# Mutations in a helical minibinder against a bacterial proline–tRNA ligase

A tryptophan, the only one in the target sequence, lies in a loop at the modelled binding site of this bacterial proline–tRNA ligase, among hydrophobic and acidic side chains. A 73-residue, three-helix minibinder was mutated against this site, and each mutant was compared with the incumbent, the best design up to that point. All structures and outcomes were computed, and none was tested experimentally.

Target sequence: MRGVEVGHIFKLGTKYSEAMNCTFVDKEGKSHPIQMGCYGIGVERTAAAVIEQHYDENGIKWPLSVAPYHVIVVPVNMKKEEQVENAEKIYKQLESIGVETILDDRDERPGFKFKDAELIGIPMRITVGKDIVEGKVEFILRETGEKELIALEDIEARVREEFKKNNVRL

Starting binder: QSPAERLFSRAYSIFESAIRRGESERKVLRVLLIFQHAAAFLVRRGRMSEEELREFSQFLEDLLERQREIARQ

This is the structural model for those sequences.
Amino acid sequence: MRGVEVGHIFKLGTKYSEAMNCTFVDKEGKSHPIQMGCYGIGVERTAAAVIEQHYDENGIKWPLSVAPYHVIVVPVNMKKEEQVENAEKIYKQLESIGVETILDDRDERPGFKFKDAELIGIPMRITVGKDIVEGKVEFILRETGEKELIALEDIEARVREEFKKNNVRL
Amino acid sequence: QSPAERLFSRAYSIFESAIRRGESERKVLRVLLIFQHAAAFLVRRGRMSEEELREFSQFLEDLLERQREIARQ
Repeated sequence: MRGVEVGHIFKLGTKYSEAMNCTFVDKEGKSHPIQMGCYGIGVERTAAAVIEQHYDENGIKWPLSVAPYHVIVVPVNMKKEEQVENAEKIYKQLESIGVETILDDRDERPGFKFKDAELIGIPMRITVGKDIVEGKVEFILRETGEKELIALEDIEARVREEFKKNNVRL
Repeated sequence: QSPAERLFSRAYSIFESAIRRGESERKVLRVLLIFQHAAAFLVRRGRMSEEELREFSQFLEDLLERQREIARQ
């Protein structure tokens, strides 16, 4: 079973929260972890300070300016082709304009996907559910929890609006 | 399933999805980074242990090596 393989990996832990921020490849082609500071002075301390001031009981609330990803796109039901196809389209559209986007295409209950998105703290969620038959999706801000139903053709403008509000250039 | 084991499973699933889509090493590293921060957060909140964080970080390093092996092919 694949779960057994994952369990074996769990036994190989080392100290590396800083190491995962940075690696380098030496002249022999070997990849080496680098301490957090290799991204520049204070990268680890800056991220830790941000998280300590921007969270709730469900997870991190990354400010848009420093978020590793800006948007997560979540199709509610992977068995509904219209939801899946439009989620893929939205993902590609946002990536094409420089918006760092995760597509959560797991065949999993939507509530689990929403909780994962909140835990990792992505500032904007686009949920592709039943309203896609009317060309609409949910747009959710992590910071406030506010939801709005928006048309497919308005997604790019709505995301750009958040970047402008937060003084973040694409 | 413990909070740590759930986080391992989440990270693996999203990593696998990124690999399946042919995402660059930069994007894969960014996926691993956001999950590393989530793990650190869970430790600070007492929902995950320091030992589990070390194991999770090694797991993420293993995933990055796997991505690099795939990219060389």

In the starting model, binder helix 2 lay across the target's Ile51, Trp62, Pro68, Tyr69, Leu119 and Ile120. Helix 1 reached the target's Asp105 and Asp116, and helix 3 met its N-terminal region. All mutations below are in the binder.

(1) F8Y/L32Y was predicted to be harmless, and the starting design remained the incumbent. Phe8 in helix 1 had rested on the target's Phe10, whereas Tyr8 found no consistent partner. In helix 2, Tyr32 traded a glancing contact with target Met20 for packing on Met36. The binder shifted, and its gains and losses may have cancelled.

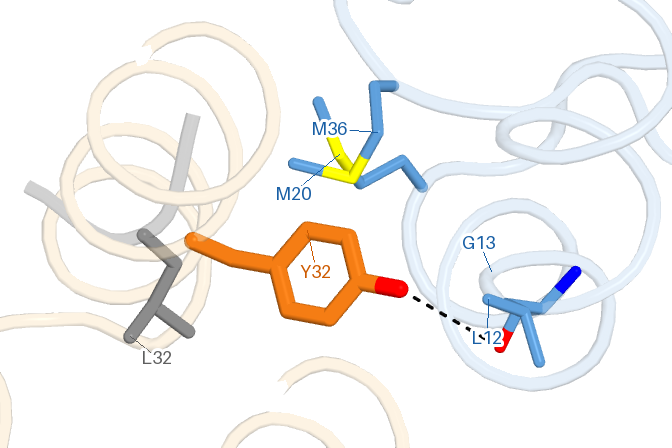
L32Y with target Leu12, Gly13, Met20 and Met36, showing the old side chain in gray, the new one in orange and the target's residues in blue. Dashes in these pictures mark polar contacts in a single prediction; some don't hold up in repeat predictions, and the text doesn't count them.

(2) L7Y/R21D was predicted to be severely harmful. In helix 1, Leu7 had grazed the target's Leu119 and Arg21 had leaned on its Tyr91. The mutant could not be placed reliably, so its contacts are unknown. Repulsion between Asp21 and the nearby target Asp105 is plausible, but the bulkier Tyr7 may also have contributed.

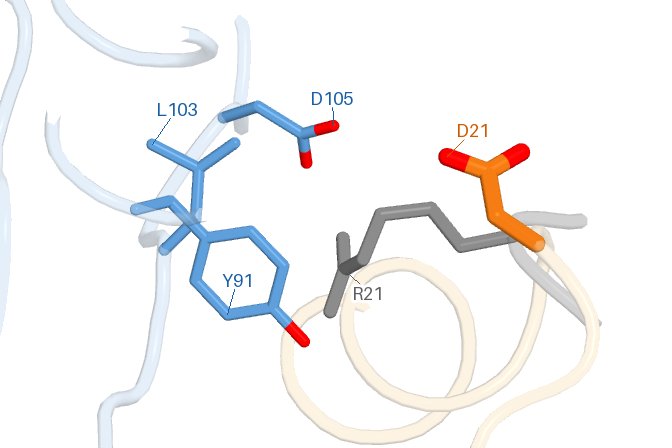
R21D with target Tyr91, Leu103 and Asp105.

(3) R21M/E23D proved harmful in the prediction. Met21 kept the contact with target Tyr91 and added Lys92 and Leu103, while Asp23, in the loop after helix 1, retained the hydrogen bond to Tyr91. However, the binder moved and its Lys27 lost a salt bridge to target Glu100. Extra packing apparently did not replace positive charge on this acidic surface.

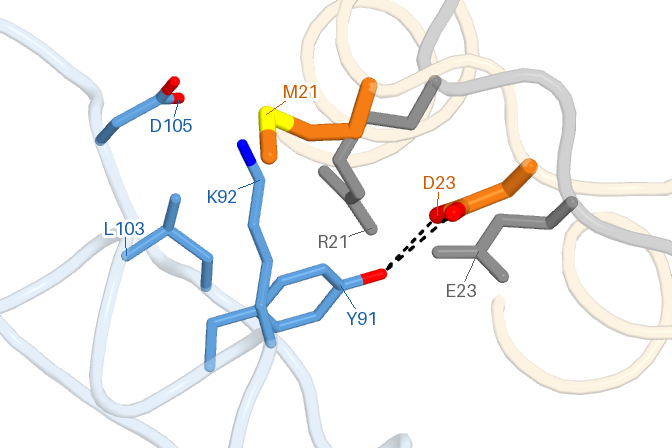
R21M/E23D with target Tyr91, Lys92, Leu103 and Asp105.

(4) K27E/Q36E/L42V, all in helix 2, was predicted to be very harmful. Lys27 had formed salt bridges with the target's Glu95 and Glu100; Glu27 hydrogen-bonded to target Tyr69 but faced Glu100 with a like charge. Glu36 only brushed target Leu12, and the shorter Val42 nearly lost target Leu119. The charge reversal is the likeliest cause, although it was not tested alone.

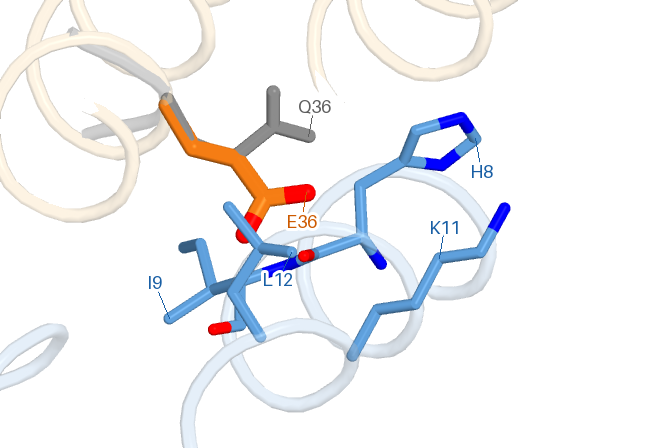
Q36E with target His8, Ile9, Lys11 and Leu12, with the old binder superimposed on the new pose.

(5) For R54L/E55H in helix 3, the prediction was neutral. Position 54 had no lasting contact as either arginine or leucine, and His55 gave up the packing of Glu55 on target Phe10. The pose changed, but these positions seemed to contribute little.

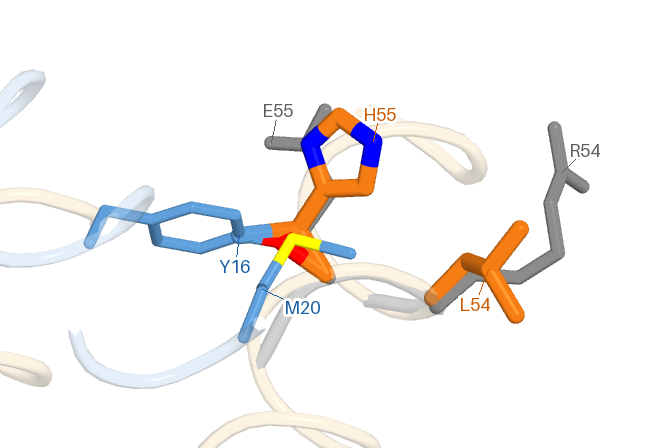
R54L/E55H with target Tyr16 and Met20, with the old binder superimposed on the new pose.

(6) E23R/L33F/Q36Y was predicted to be helpful and became the incumbent. Glu23 had hydrogen-bonded to target Tyr91 while sitting near the like-charged Glu95; Arg23 formed a salt bridge with that glutamate. Leu33 and Gln36 had lacked stable partners, but Phe33 nestled against the target's Met36, Tyr39, Ala47, Trp62 and Pro68, and Tyr36 met its Pro33. In the shifted pose, binder Arg21 also paired with target Glu88. Better charge matching and more buried hydrophobic surface could both explain the gain.

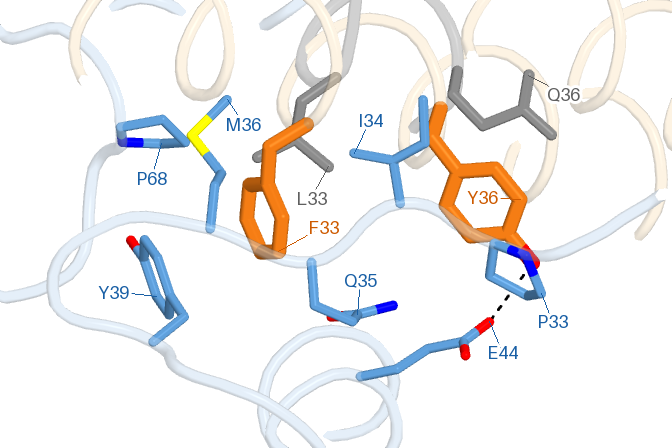
L33F/Q36Y with target Pro33, Met36, Tyr39, Glu44 and Pro68.

(7) R23H/H37W/E61V made no appreciable difference to the prediction. His23 exchanged the salt bridge to target Glu95 for a hydrogen bond to Tyr91. Like the histidine before it, Trp37 lay on the target's Ala47, Ile51 and Trp62, but it touched Ala48 instead of Glu44. Position 61 stayed clear of the target. The pose adjusted, seemingly accommodating the larger ring without net benefit.

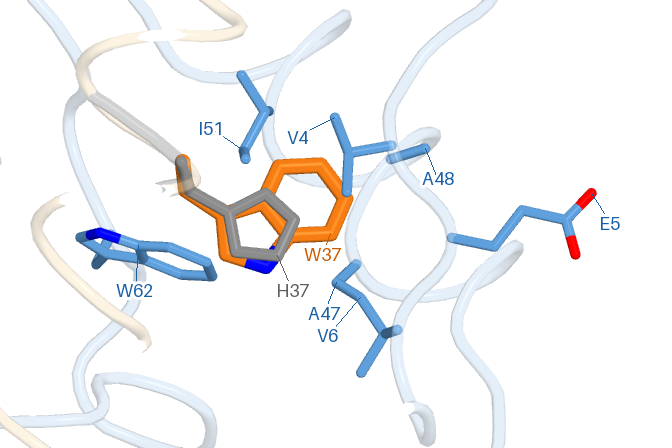
H37W with target Ala47, Ala48, Ile51 and Trp62, with the old binder superimposed on the new pose.

(8) H37S/A40I came out as helpful in the prediction and was carried forward. Of the target residues that His37 had touched (Glu44, Ala47, Ile51 and Trp62), Ser37 kept only Trp62, and Ile40, like Ala40, had no persistent contact. These local changes do not explain the gain. The small serine may have let helix 2 settle differently, since binder Arg26 now reached target Ala19 and binder Leu29 reached Lys15 and Tyr16.

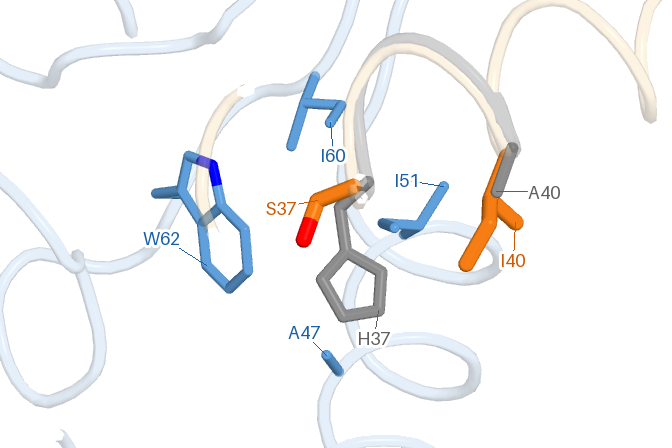
H37S/A40I with target Ala47, Ile51, Ile60 and Trp62, with the old binder superimposed on the new pose.

(9) R21Y/R45M was predicted to be harmful. Arg21 had by now been forming salt bridges with the target's Glu88 and Asp105. Tyr21 replaced them with a hydrogen bond to Glu88 and packing that extended to Tyr91 and Leu103. Met45 rested on target Tyr55 as Arg45 had, which points to the lost charge pairing at position 21 as the probable cost.

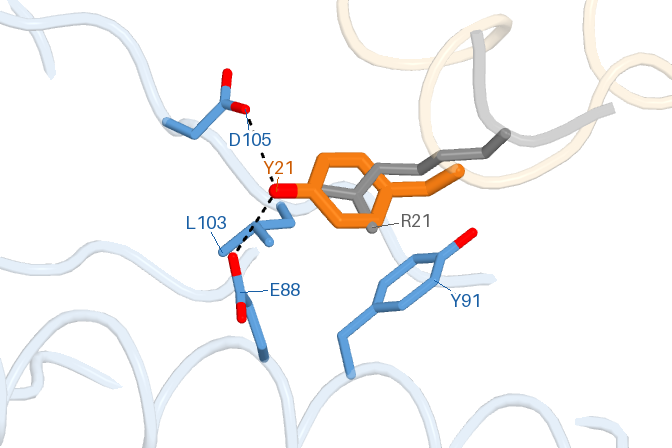
R21Y with target Glu88, Tyr91, Leu103 and Asp105.

(10) With R21H/F33I/E61W, the predicted harm was large. His21 lay on target Tyr91 without the arginine's salt bridges. Phe33 had contacted the target's Tyr16, Met20, Val43, Ala47 and Pro68, of which Ile33 retained only Val43. Trp61 moved from target Lys11 and Leu12 to Gln35, and the repositioned binder lost the contacts of its Arg26 and Leu29 with the target helix spanning Lys15 to Ala19. No single mutation could be held responsible.

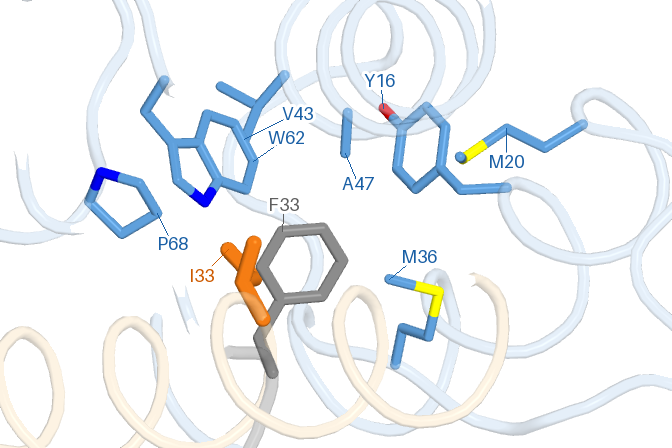
F33I with target Tyr16, Met20, Val43, Ala47, Trp62 and Pro68.

(11) F41W/R54W/S57N appeared harmless in the prediction but did not displace the incumbent. Trp41 occupied the same place as Phe41, against the target's Ile51, Tyr55, Gly59, Ile60 and Leu119, suggesting room for a larger ring. In helix 3, Trp54 made fuller contact with target His8, while Asn57 abandoned the serine's hydrogen bond to His8 and lay on Leu12.

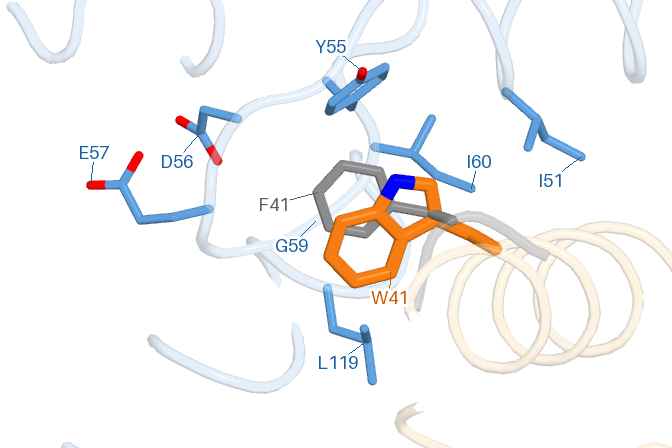
F41W with target Ile51, Tyr55, Gly59, Ile60 and Leu119.

(12) I14V/R20L/R21Y was harmful according to the prediction. Val14 preserved the packing on target Ile102, but Leu20 and Tyr21 disengaged, removing the arginines' salt bridges to target Asp105 and, from position 21, to Glu88. In the new pose, binder Arg6 and Arg10 paired with target Asp116 and Asp104, respectively, which apparently did not compensate.

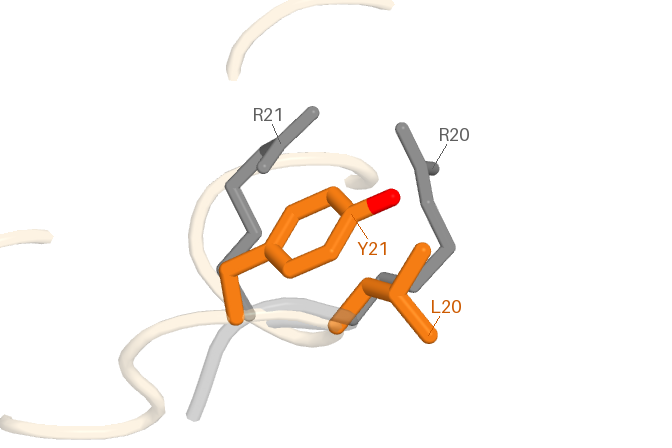
R20L/R21Y, with the old binder superimposed on the new pose and no target residue near enough to be drawn.

(13) S37H/L42V was predicted to do harm. The restored His37 again reached the target's Ala47 and Ile51 as well as Trp62, but binder Phe33 lost its contact with Ala47. Val42 still touched target Leu119. Competition between His37 and Phe33 is one reading, although the shorter side chain at position 42 could also be responsible.

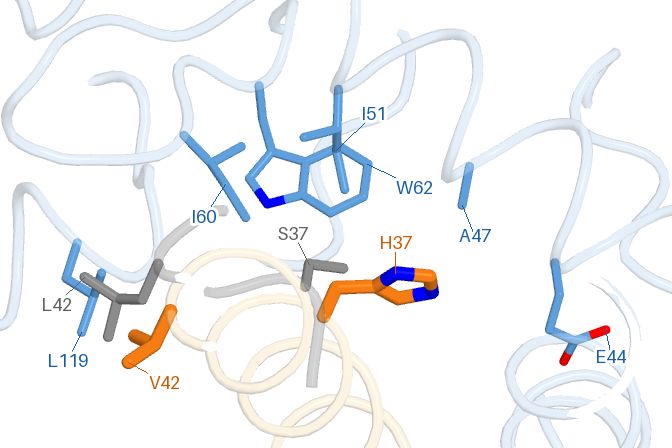
S37H/L42V with target Ala47, Ile51, Trp62 and Leu119.

(14) The predicted effect of R21K/S57G was harmful. Lys21 kept the positive charge yet failed to hold the target's Glu88 or Asp105, suggesting that arginine's reach and branched hydrogen-bonding group mattered. Gly57 lost the serine's hydrogen bond and packing with target His8, and glycine may also have loosened helix 3.

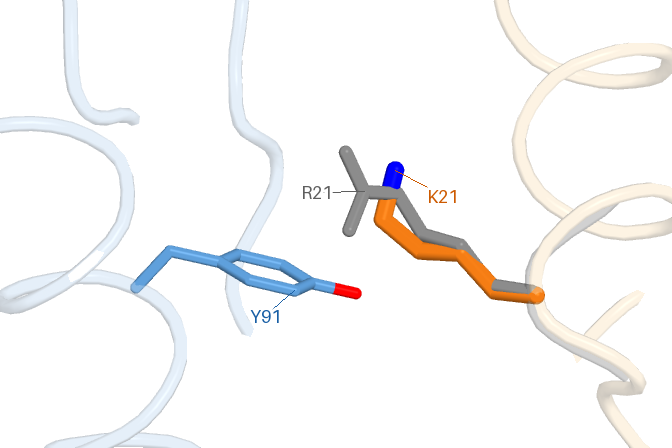
R21K with target Tyr91, with the old binder superimposed on the new pose.

(15) L29E/R30M/F41Y was predicted to be harmless, leaving the incumbent in place. Glu29 left the target's Lys15, Tyr16 and Ala19 and only skimmed Tyr39. Met30 stayed against target Pro68 and Tyr69 but lost the arginine's salt bridge to Glu100 and hydrogen bond to the Pro68 backbone. Tyr41 kept the phenylalanine's packing and added hydrogen bonds to the target backbone at Asp56, Glu57 and Gly59, which may have offset those losses in the altered pose.

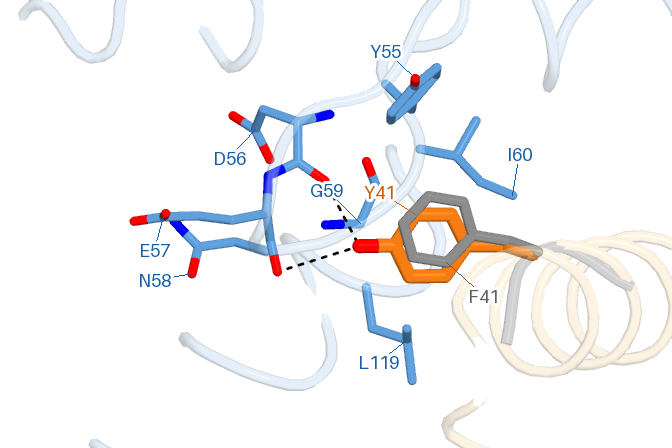
F41Y with target Tyr55, Asp56, Glu57, Gly59, Ile60 and Leu119, with the old binder superimposed on the new pose.

(16) L32M/R54K gave a harmful prediction. Met32 packed more fully on target Tyr16 than Leu32 had, while Lys54 lost a marginal contact with target His8, from which binder Ser57 also withdrew. These small changes do not clearly account for the result.

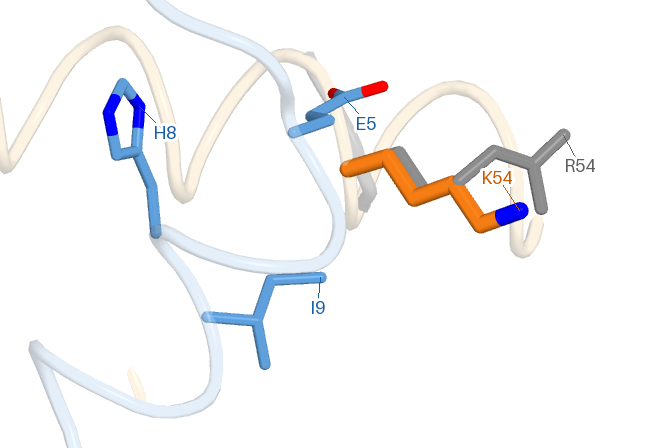
R54K with target Glu5, His8 and Ile9.

(17) R10Y/I34L was predicted to be helpful and took over as the incumbent. Arg10 had paired with target Asp116 but sat close to the like-charged Arg106. Tyr10 packed on both and on Ile120, while binder Arg6 supplied a salt bridge to Asp116. Leu34 kept the target's Pro68, Ile120 and Ile122 and exchanged Tyr69 for Trp62. Relief of repulsion and a better hydrophobic fit may each have helped, despite the loss of binder Arg30's salt bridge to target Glu100.

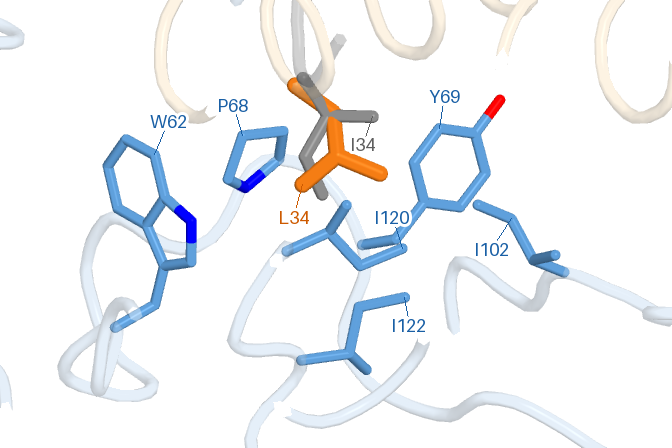
I34L with target Trp62, Pro68, Tyr69, Ile120 and Ile122.

(18) F33L/E61A was harmless in the prediction and was not adopted. Leu33 kept target Pro68 and gained Tyr39, but gave up the phenylalanine's contacts with Tyr16, Met20, Val43, Ala47 and Trp62. Ala61 no longer reached target Lys11 or Leu12. The contacts do not explain why these losses cost so little, and they caution against treating Phe33 as essential.

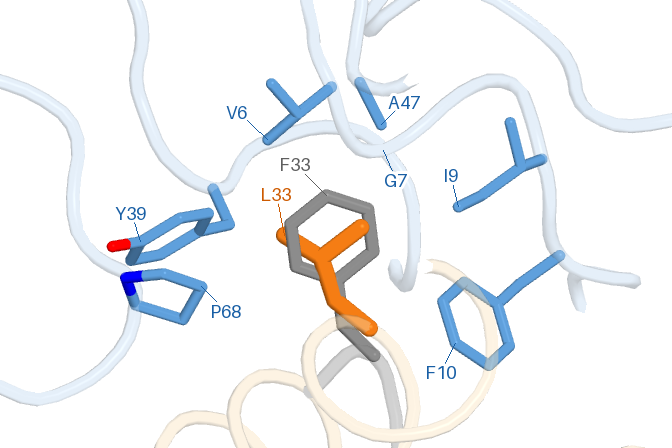
F33L with target Ile9, Phe10, Tyr39, Ala47 and Pro68.

The best design was mutant 17, which carried R10Y/E23R/L33F/I34L/Q36Y/H37S/A40I relative to the start. It was predicted to be far better than the starting binder, and its interface was modelled with confidence.

Final binder: QSPAERLFSYAYSIFESAIRRGRSERKVLRVLFLFYSAAIFLVRRGRMSEEELREFSQFLEDLLERQREIARQ

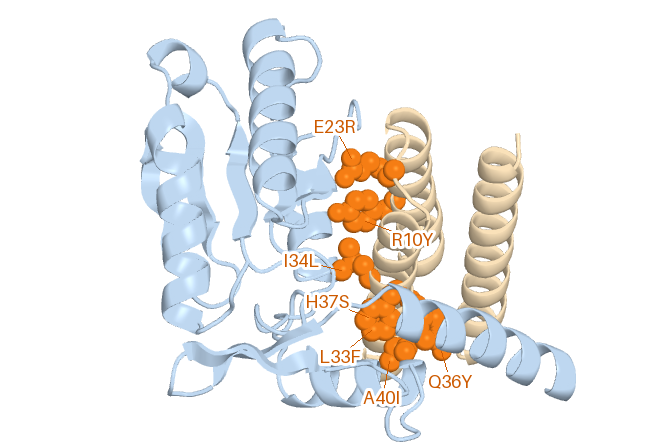
The final complex, with the target in pale blue, the binder in pale orange and side chains that differ from the start as orange spheres.

The predictions favor a hydrophobic face on binder helix 2, although no mutation was tested alone. Phe33 and Leu34 covered the target's Trp62 and Pro68, with Leu34 extending to Ile120 and Ile122; leucine was also tolerated at 33. An aromatic ring suited position 41, against target Ile51, Tyr55 and Leu119, and phenylalanine, tyrosine and tryptophan all fitted. A small serine at 37 was favored in combination with Ile40, which in the final model lay on target Glu44 and Ile51. In helix 1, the best design placed an uncharged tyrosine at 10, beside target Arg106.

Next to this face, the predictions favor positive charge toward the target's Glu88, Glu95, Glu100 and Asp105, supplied by binder Arg20, Arg21, Arg23 and Lys27. The evidence was most consistent for Arg21: every mutant that replaced it, even with lysine, was predicted to be harmful, whereas mutants lacking Arg23 or Arg30 could break even. The changes to avoid are loss of Arg21, acidic residues at 21 or 27 and, less certainly, shortening Leu42 to valine.